Engineer: The target is a C-type lysozyme inhibitor domain-containing protein from Betaproteobacteria, possibly just one domain of it.

Target sequence: MKKTVLSLLAFALAACASVPEGMQKETPMNRVHYRCASGEQIEVRYFPLQGVAVLVREGRTLELQQQVSASGFWYSNGPTSLRGKGQQLTLEIGRMVPIQCEASDD

Starting nanobody: EVQLVESGGGLVQAGESLRLSCAASGSISSMTLVGWYRQPPGKQREGVAAISSNGGEGYAESVKGRFAISKANAKNTVYLQMNSLRPEDTAVYYCKVWKGAAFYWGQGTQVTVSS

Predicted starting complex, target first:
Amino acid sequence: MKKTVLSLLAFALAACASVPEGMQKETPMNRVHYRCASGEQIEVRYFPLQGVAVLVREGRTLELQQQVSASGFWYSNGPTSLRGKGQQLTLEIGRMVPIQCEASDD
Amino acid sequence: EVQLVESGGGLVQAGESLRLSCAASGSISSMTLVGWYRQPPGKQREGVAAISSNGGEGYAESVKGRFAISKANAKNTVYLQMNSLRPEDTAVYYCKVWKGAAFYWGQGTQVTVSS
Repeated sequence: MKKTVLSLLAFALAACASVPEGMQKETPMNRVHYRCASGEQIEVRYFPLQGVAVLVREGRTLELQQQVSASGFWYSNGPTSLRGKGQQLTLEIGRMVPIQCEASDD
Repeated sequence: EVQLVESGGGLVQAGESLRLSCAASGSISSMTLVGWYRQPPGKQREGVAAISSNGGEGYAESVKGRFAISKANAKNTVYLQMNSLRPEDTAVYYCKVWKGAAFYWGQGTQVTVSS
């Protein structure tokens, strides 16, 4: 009876000259450091294409959505808001006394 | 203070291309972010394309593959190449730059795409 042994190890390494994956670009964002009147330093990352700001404070991050503003900027998630114009930022958390901050060069 | 002036808008038919220019009064190489926004009729202003100072480049999902942002630092100019235009691309287009915490808007240029 027929024994067909087909031993063809064709190592066809198709050398696909692919473009390296390391050319992916980061999401555009603007990072600003602020020094607050309380002595605290915070960082805000503004993502213009997503309409989001990320507040980095006390080792935590909080995502805030852009709101309609007549002047300057406003980001909020309800309880927490960032409002500002130019180099000035007001951080509002619930009913606490607003925290005034100014952009710093560090 | 940075002044921005957009140009290159106009009326075109669907499928055509336009190139917008944004001339800056200051050096754009010193900007932390440059970008294009648009405001469609009756809608809020939305981000279209941006370049970060570290070379990051991004697009709104609705324009990926059709629009290309670029800058010419020597000319202090930011460009938006808009290909395969659609009626929903009809908007006032604005240039925006960030210099640290400060940002500046242009006056806008109208783009109208008819079917």

Where does the nanobody sit?

Analyst: On a patch of target strands and loops that includes P28 to V32, Y46 to L49, F73 and Q87. Numbering is sequential along each chain, not by an antibody scheme. All structures and binding changes here are computed, and none is confirmed by measurement.

Engineer: Each variant is compared with the template, the best design so far. What about N54K/F103Q in the binder? N54 in CDR2 grazes target E26, and F103 in CDR3 rests on target G72 and F73.

Analyst: Predicted binding is essentially unchanged, so the template stays. K54 finds no lasting contact and Q103 only brushes target F73, suggesting that the phenylalanine's packing is dispensable here.

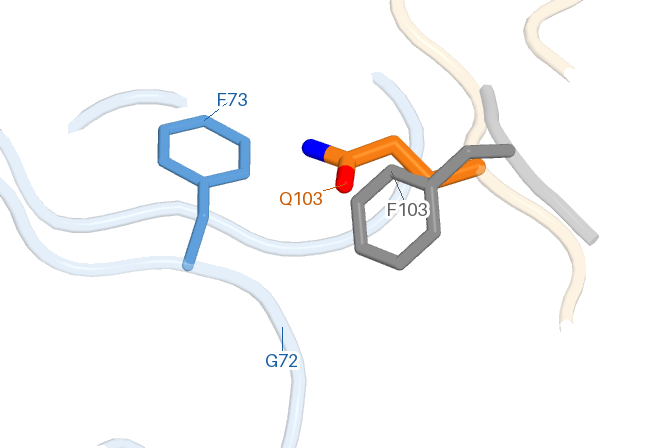
F103Q by target G72 and F73, with the old side chain gray, the new one orange and target residues blue. These views use one predicted model apiece and draw its polar contacts as dashes; the text counts only contacts that most of the models share.

Engineer: And G100Y? This CDR3 glycine hydrogen-bonds to target N30 through its backbone.

Analyst: That is predicted to boost binding, and it becomes the template. Y100 keeps the bond, lies against target V32, S104 and D106, and hydrogen-bonds to the backbone of target H33 and S104. The side chain probably covers surface that glycine leaves bare.

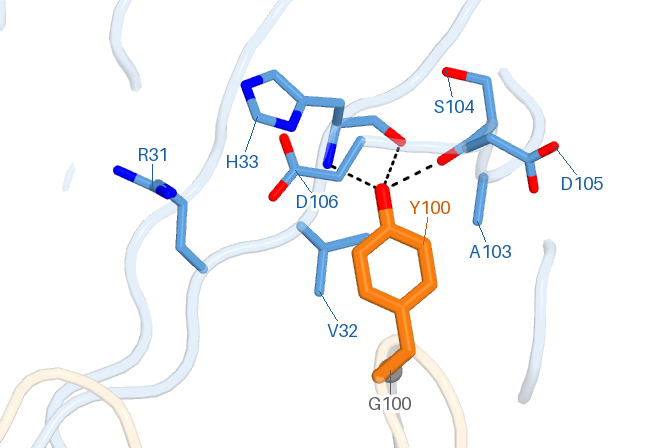
G100Y with target V32, H33, S104 and D106.

Engineer: What about S52Y/G55N in CDR2? S52 sits against target P28 and M29, bonding to the M29 backbone, while G55 skims target E26.

Analyst: Predicted binding is sharply reduced, and no reliable pose emerges. Tyrosine may be too bulky, or the loop may need its glycine; the pair cannot be separated.

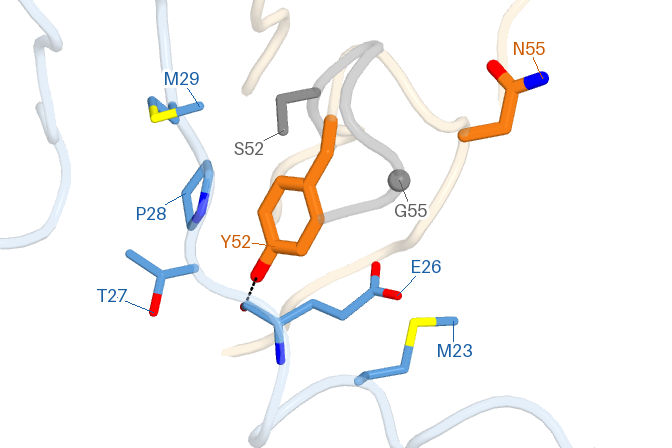
S52Y/G55N with target E26, P28 and M29.

Engineer: How does W98Y/Y100G fare? W98 in CDR3 leans on target N30 and Y46, and Y100 covers the surface around target V32.

Analyst: The modelled interface deteriorates badly. Y98 keeps N30 but loses Y46, G100 retains only its backbone bond, and binder E57 loses a salt bridge to target K25. Undoing the earlier gain at 100 probably contributes, leaving the cost of W98Y unclear.

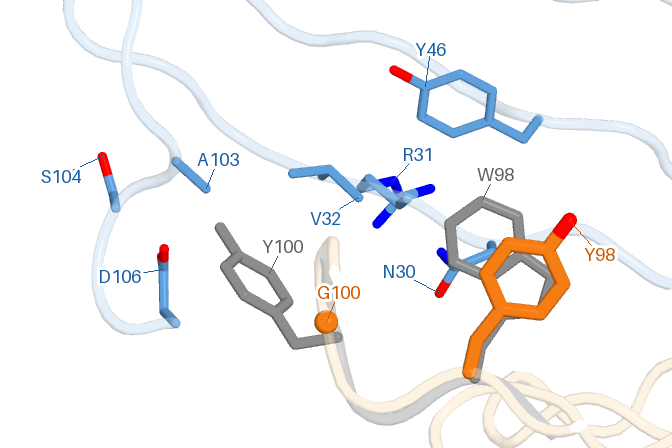
W98Y/Y100G with target N30, V32 and Y46.

Engineer: And G58F? This CDR2 glycine lightly touches target P28 and L49.

Analyst: It is expected to reduce affinity greatly, with no dependable pose. There may be no room for a ring, or the backbone may need glycine's flexibility.

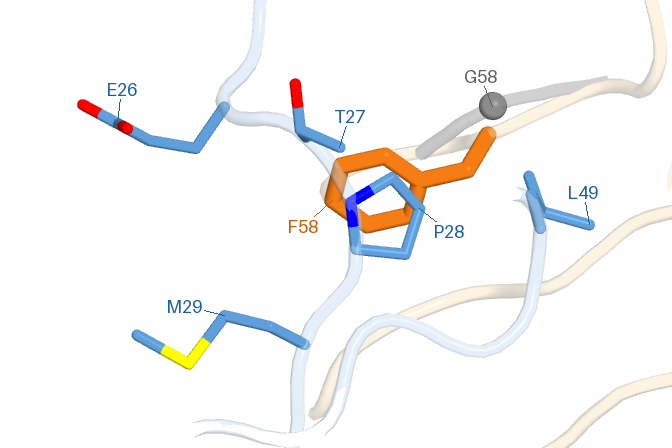
G58F overlaid on the template's pose, with target P28 and L49.

Engineer: What about N54S/Y100G? N54 brushes target E26, T27 and M29, while Y100 reaches from target N30 to D106.

Analyst: This variant is predicted to bind much more weakly. S54 gains a hydrogen bond to target E26, but G100 hardly reaches N30, and binder S52 and E57 lose contacts. The new bond apparently cannot offset those losses.

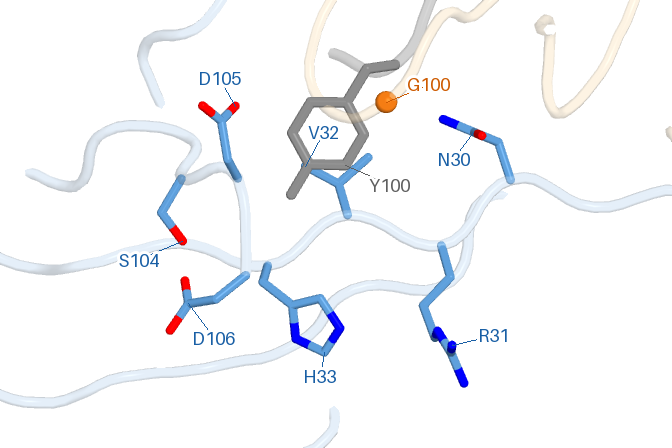
Y100G with target N30, V32, S104 and D106.

Engineer: And L33D/Y59E? L33 in CDR1 nestles against target M29, N30 and P48, and Y59 in CDR2 grazes target L49.

Analyst: The pair is predicted to diminish binding severely. D33 trades that packing for a hydrogen bond to target N30, while E59 still only grazes L49. Binder T32 and W98 both lose N30. A charge plausibly suits this largely nonpolar spot poorly, though neither change is isolated.

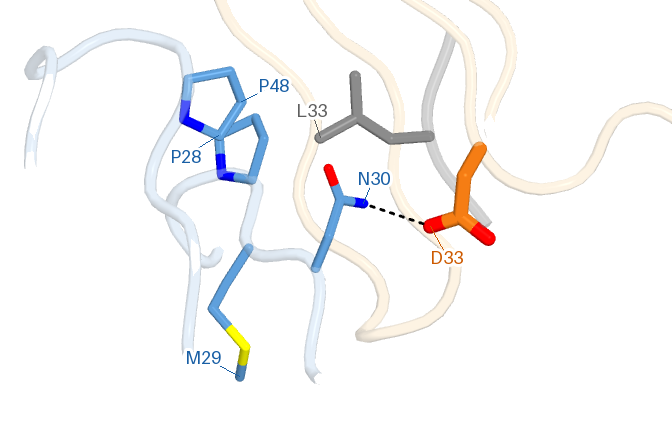
L33D with target M29, N30 and P48.

Engineer: What of L33M/S52D? L33 has those same three partners, and S52 touches target P28 and the M29 backbone.

Analyst: The modelled interface improves, and both changes enter the template. M33 adds target P28 to leucine's contacts, while D52 keeps P28 and the backbone bond. Binder W98 shifts from target Y46 to P48, and E57 loses its bonds to target K25 and E26. Flexible methionine may fill the space better, but the credit belongs to the pair.

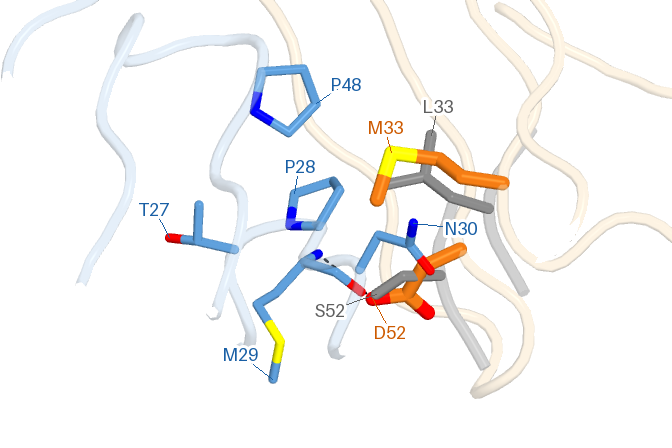
L33M/S52D with target P28, M29, N30 and P48.

Engineer: And T32Q? This CDR1 threonine hydrogen-bonds to target N30.

Analyst: Predicted binding is strongly reduced. Q32 touches N30 without bonding to it, and binder Y100 and A101 lose contacts, although E57 regains its own. Glutamine is probably too long to place its polar group where threonine's hydroxyl sits.

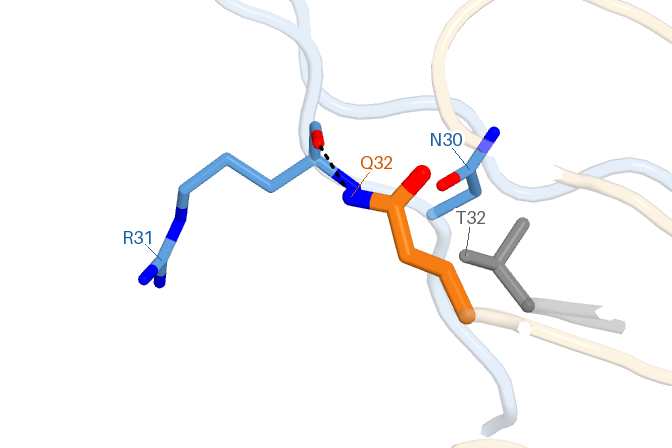
T32Q with target N30 and R31.

Engineer: How about Y100G/F103G? Y100 now lies on target V32, A103 and S104, and F103 on target G72 and F73.

Analyst: It is predicted to bind far more weakly. Only the backbone bond to target N30 survives at these positions. Since the variant with F103Q holds level, losing tyrosine is the likelier cause, though two glycines may also loosen CDR3.

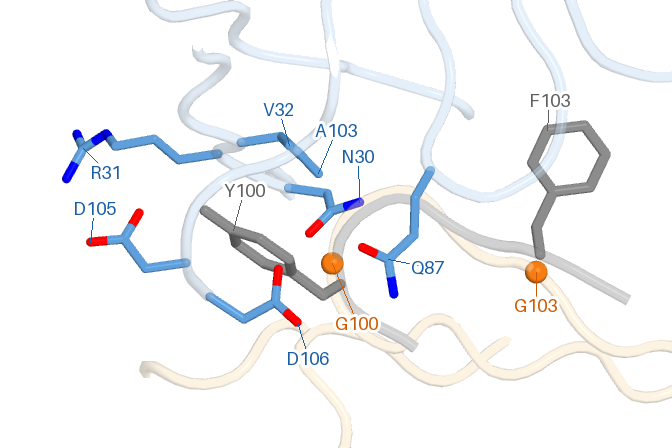
Y100G/F103G with target N30, V32 and A103.

Engineer: And E57D/Y100G? E57 in CDR2 now just skims target E26 and P28, and Y100 sits as before.

Analyst: A large drop in affinity is expected. D57 makes the same faint contacts, whereas G100 gives up all the side-chain contacts, which again points toward position 100.

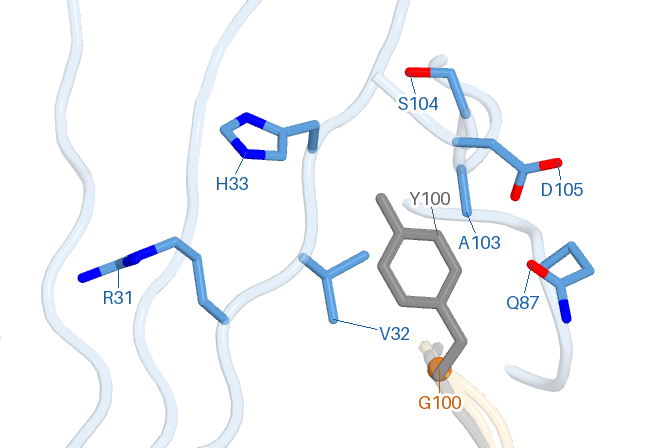
Y100G with target V32, H33, A103 and S104.

Engineer: What about G58I, at the glycine grazing target P28 and L49?

Analyst: The modelled interface deteriorates drastically, leaving no trustworthy pose. Together with G58F, this suggests that the position cannot take a bulky side chain.

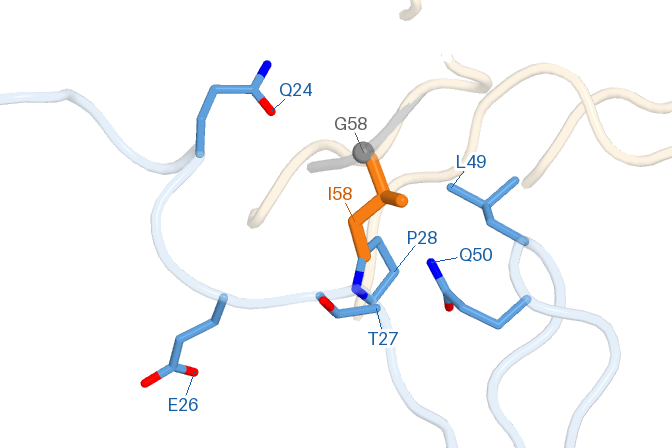
G58I overlaid on the template's pose, with target P28 and L49.

Engineer: And A50P? This CDR2 alanine sits against target P28 and L49.

Analyst: That is predicted to diminish binding greatly. P50 keeps both partners and adds target P48, while binder A102 loses target G86, so contacts hardly explain the result. Proline lacks a backbone NH and may distort the binder's strand.

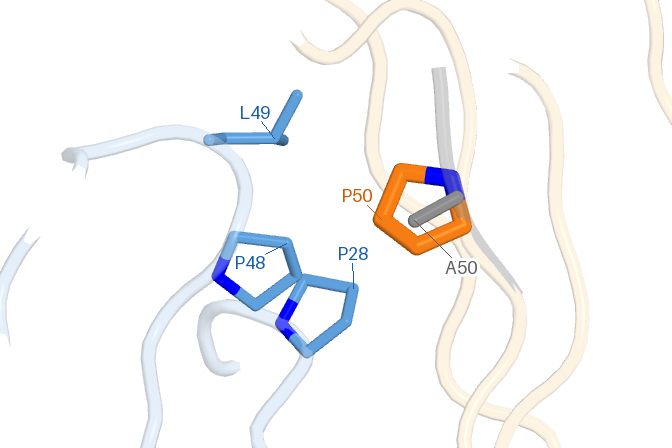
A50P with target P28, P48 and L49.

Engineer: What about Y59F/Y100V? Y59 grazes target L49, and Y100 combines packing around target V32 with bonds to the H33 and S104 backbone.

Analyst: Predicted binding is about the same, and the template stays. F59 still grazes L49. V100 keeps target N30 and V32, while binder K99 and A101 gain backbone bonds to target Q87. Covering V32 may matter more than having a ring, though the new bonds could be compensating.

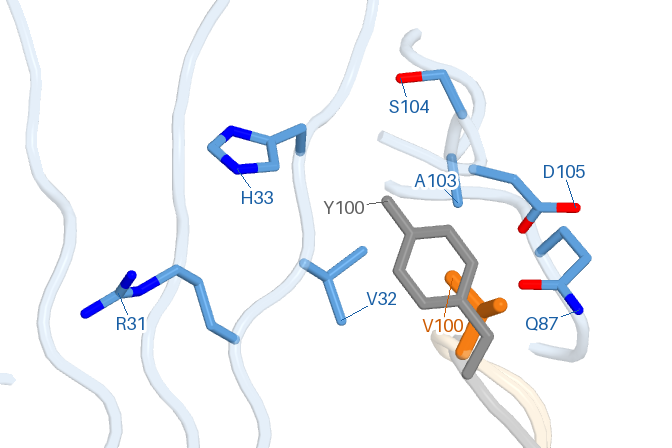
Y100V with target V32, H33, Q87 and S104.

Engineer: And Y59R/A102W? Y59 brushes target L49, and A102 in CDR3 rests on target G86.

Analyst: This pair is expected to reduce affinity. R59 remains peripheral. W102 touches and hydrogen-bonds to target Q87, but binder Y100 loses target V32, H33 and A103. The large ring may gain its contact by displacing the loop.

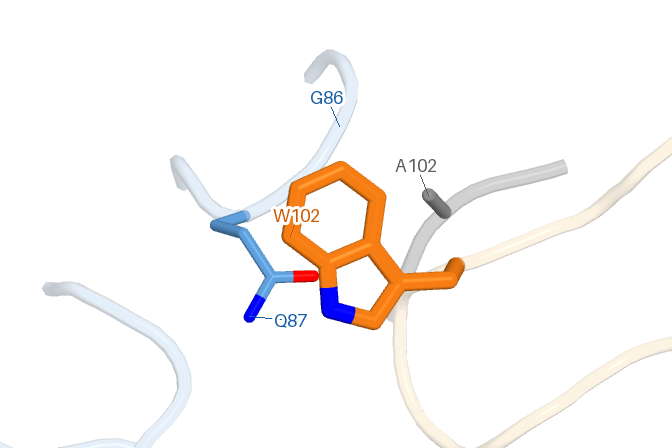
A102W with target G86 and Q87.

Engineer: How does D52E/Y100A do? D52 meets target P28 and the M29 backbone, and Y100 covers target V32, A103 and S104.

Analyst: Predicted binding is heavily reduced. E52 keeps its contacts but brings its negative charge near target E26, and A100 holds only the backbone bond to N30. Repulsion and lost packing could both contribute.

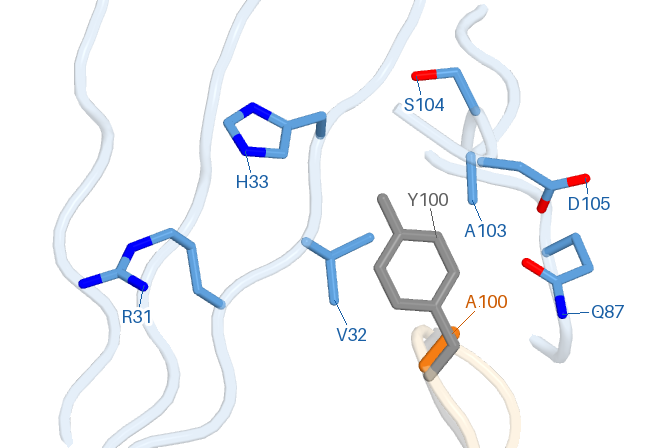
Y100A with target V32, A103 and S104.

Engineer: And G56T/A101S? G56 in CDR2 skims target E26 and P28, while A101 in CDR3 touches target V32 and Q87.

Analyst: This variant is predicted to bind more tightly and becomes the template. T56 hydrogen-bonds to target E26 and lies along E26 to P28. S101 bonds to target Y34, Q87 and the G86 backbone, and touches F73. Binder K99 and A102 add backbone bonds, though W98 and Y100 shed some contacts. Small hydroxyl side chains seem to suit these polar partners, but neither change is isolated.

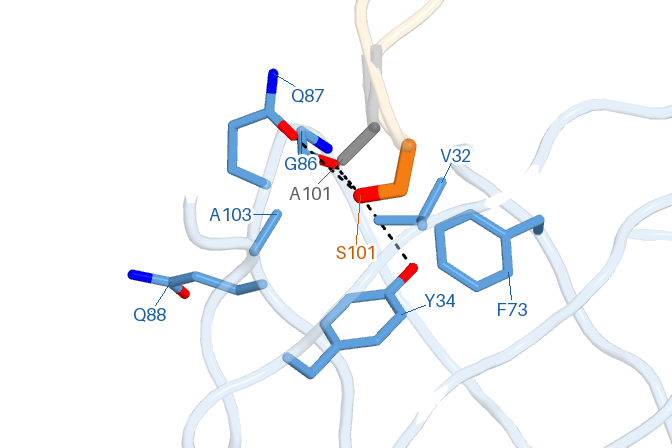
A101S with target Y34, F73, G86 and Q87.

Engineer: Which design is best overall?

Analyst: That one, carrying L33M/S52D/G56T/G100Y/A101S. It is predicted to bind far more tightly than the start, with a confidently modelled interface.

Final sequence: EVQLVESGGGLVQAGESLRLSCAASGSISSMTMVGWYRQPPGKQREGVAAIDSNGTEGYAESVKGRFAISKANAKNTVYLQMNSLRPEDTAVYYCKVWKYSAFYWGQGTQVTVSS

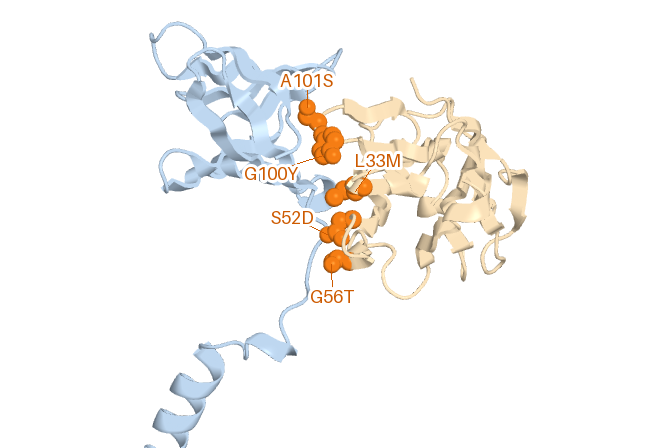
The final complex, with the target pale blue, the binder pale orange and side chains that differ from the start as orange spheres.

Engineer: So what does this target want from a binder?

Analyst: The predictions favor close coverage of target E26 to V32 and P48, plus hydrogen bonds around target Y34, G86 and Q87. In the binder, that means threonine at 32 to bond with target N30, nonpolar methionine at 33, and a short polar residue at 52. Position 100 needs enough side chain to cover target V32, as tyrosine and apparently valine do. Small hydroxyl residues at 56 and 101 are favored together. W98 is worth keeping against target P48, while F103 seems more negotiable.

The predictions argue against bulk at binder 58, proline at 50, glutamine at 32 and glycine at 100. With less certainty, because these come in pairs, they also disfavor alanine at 100, aspartate at 33, tyrosine or glutamate at 52, and tryptophan at 102.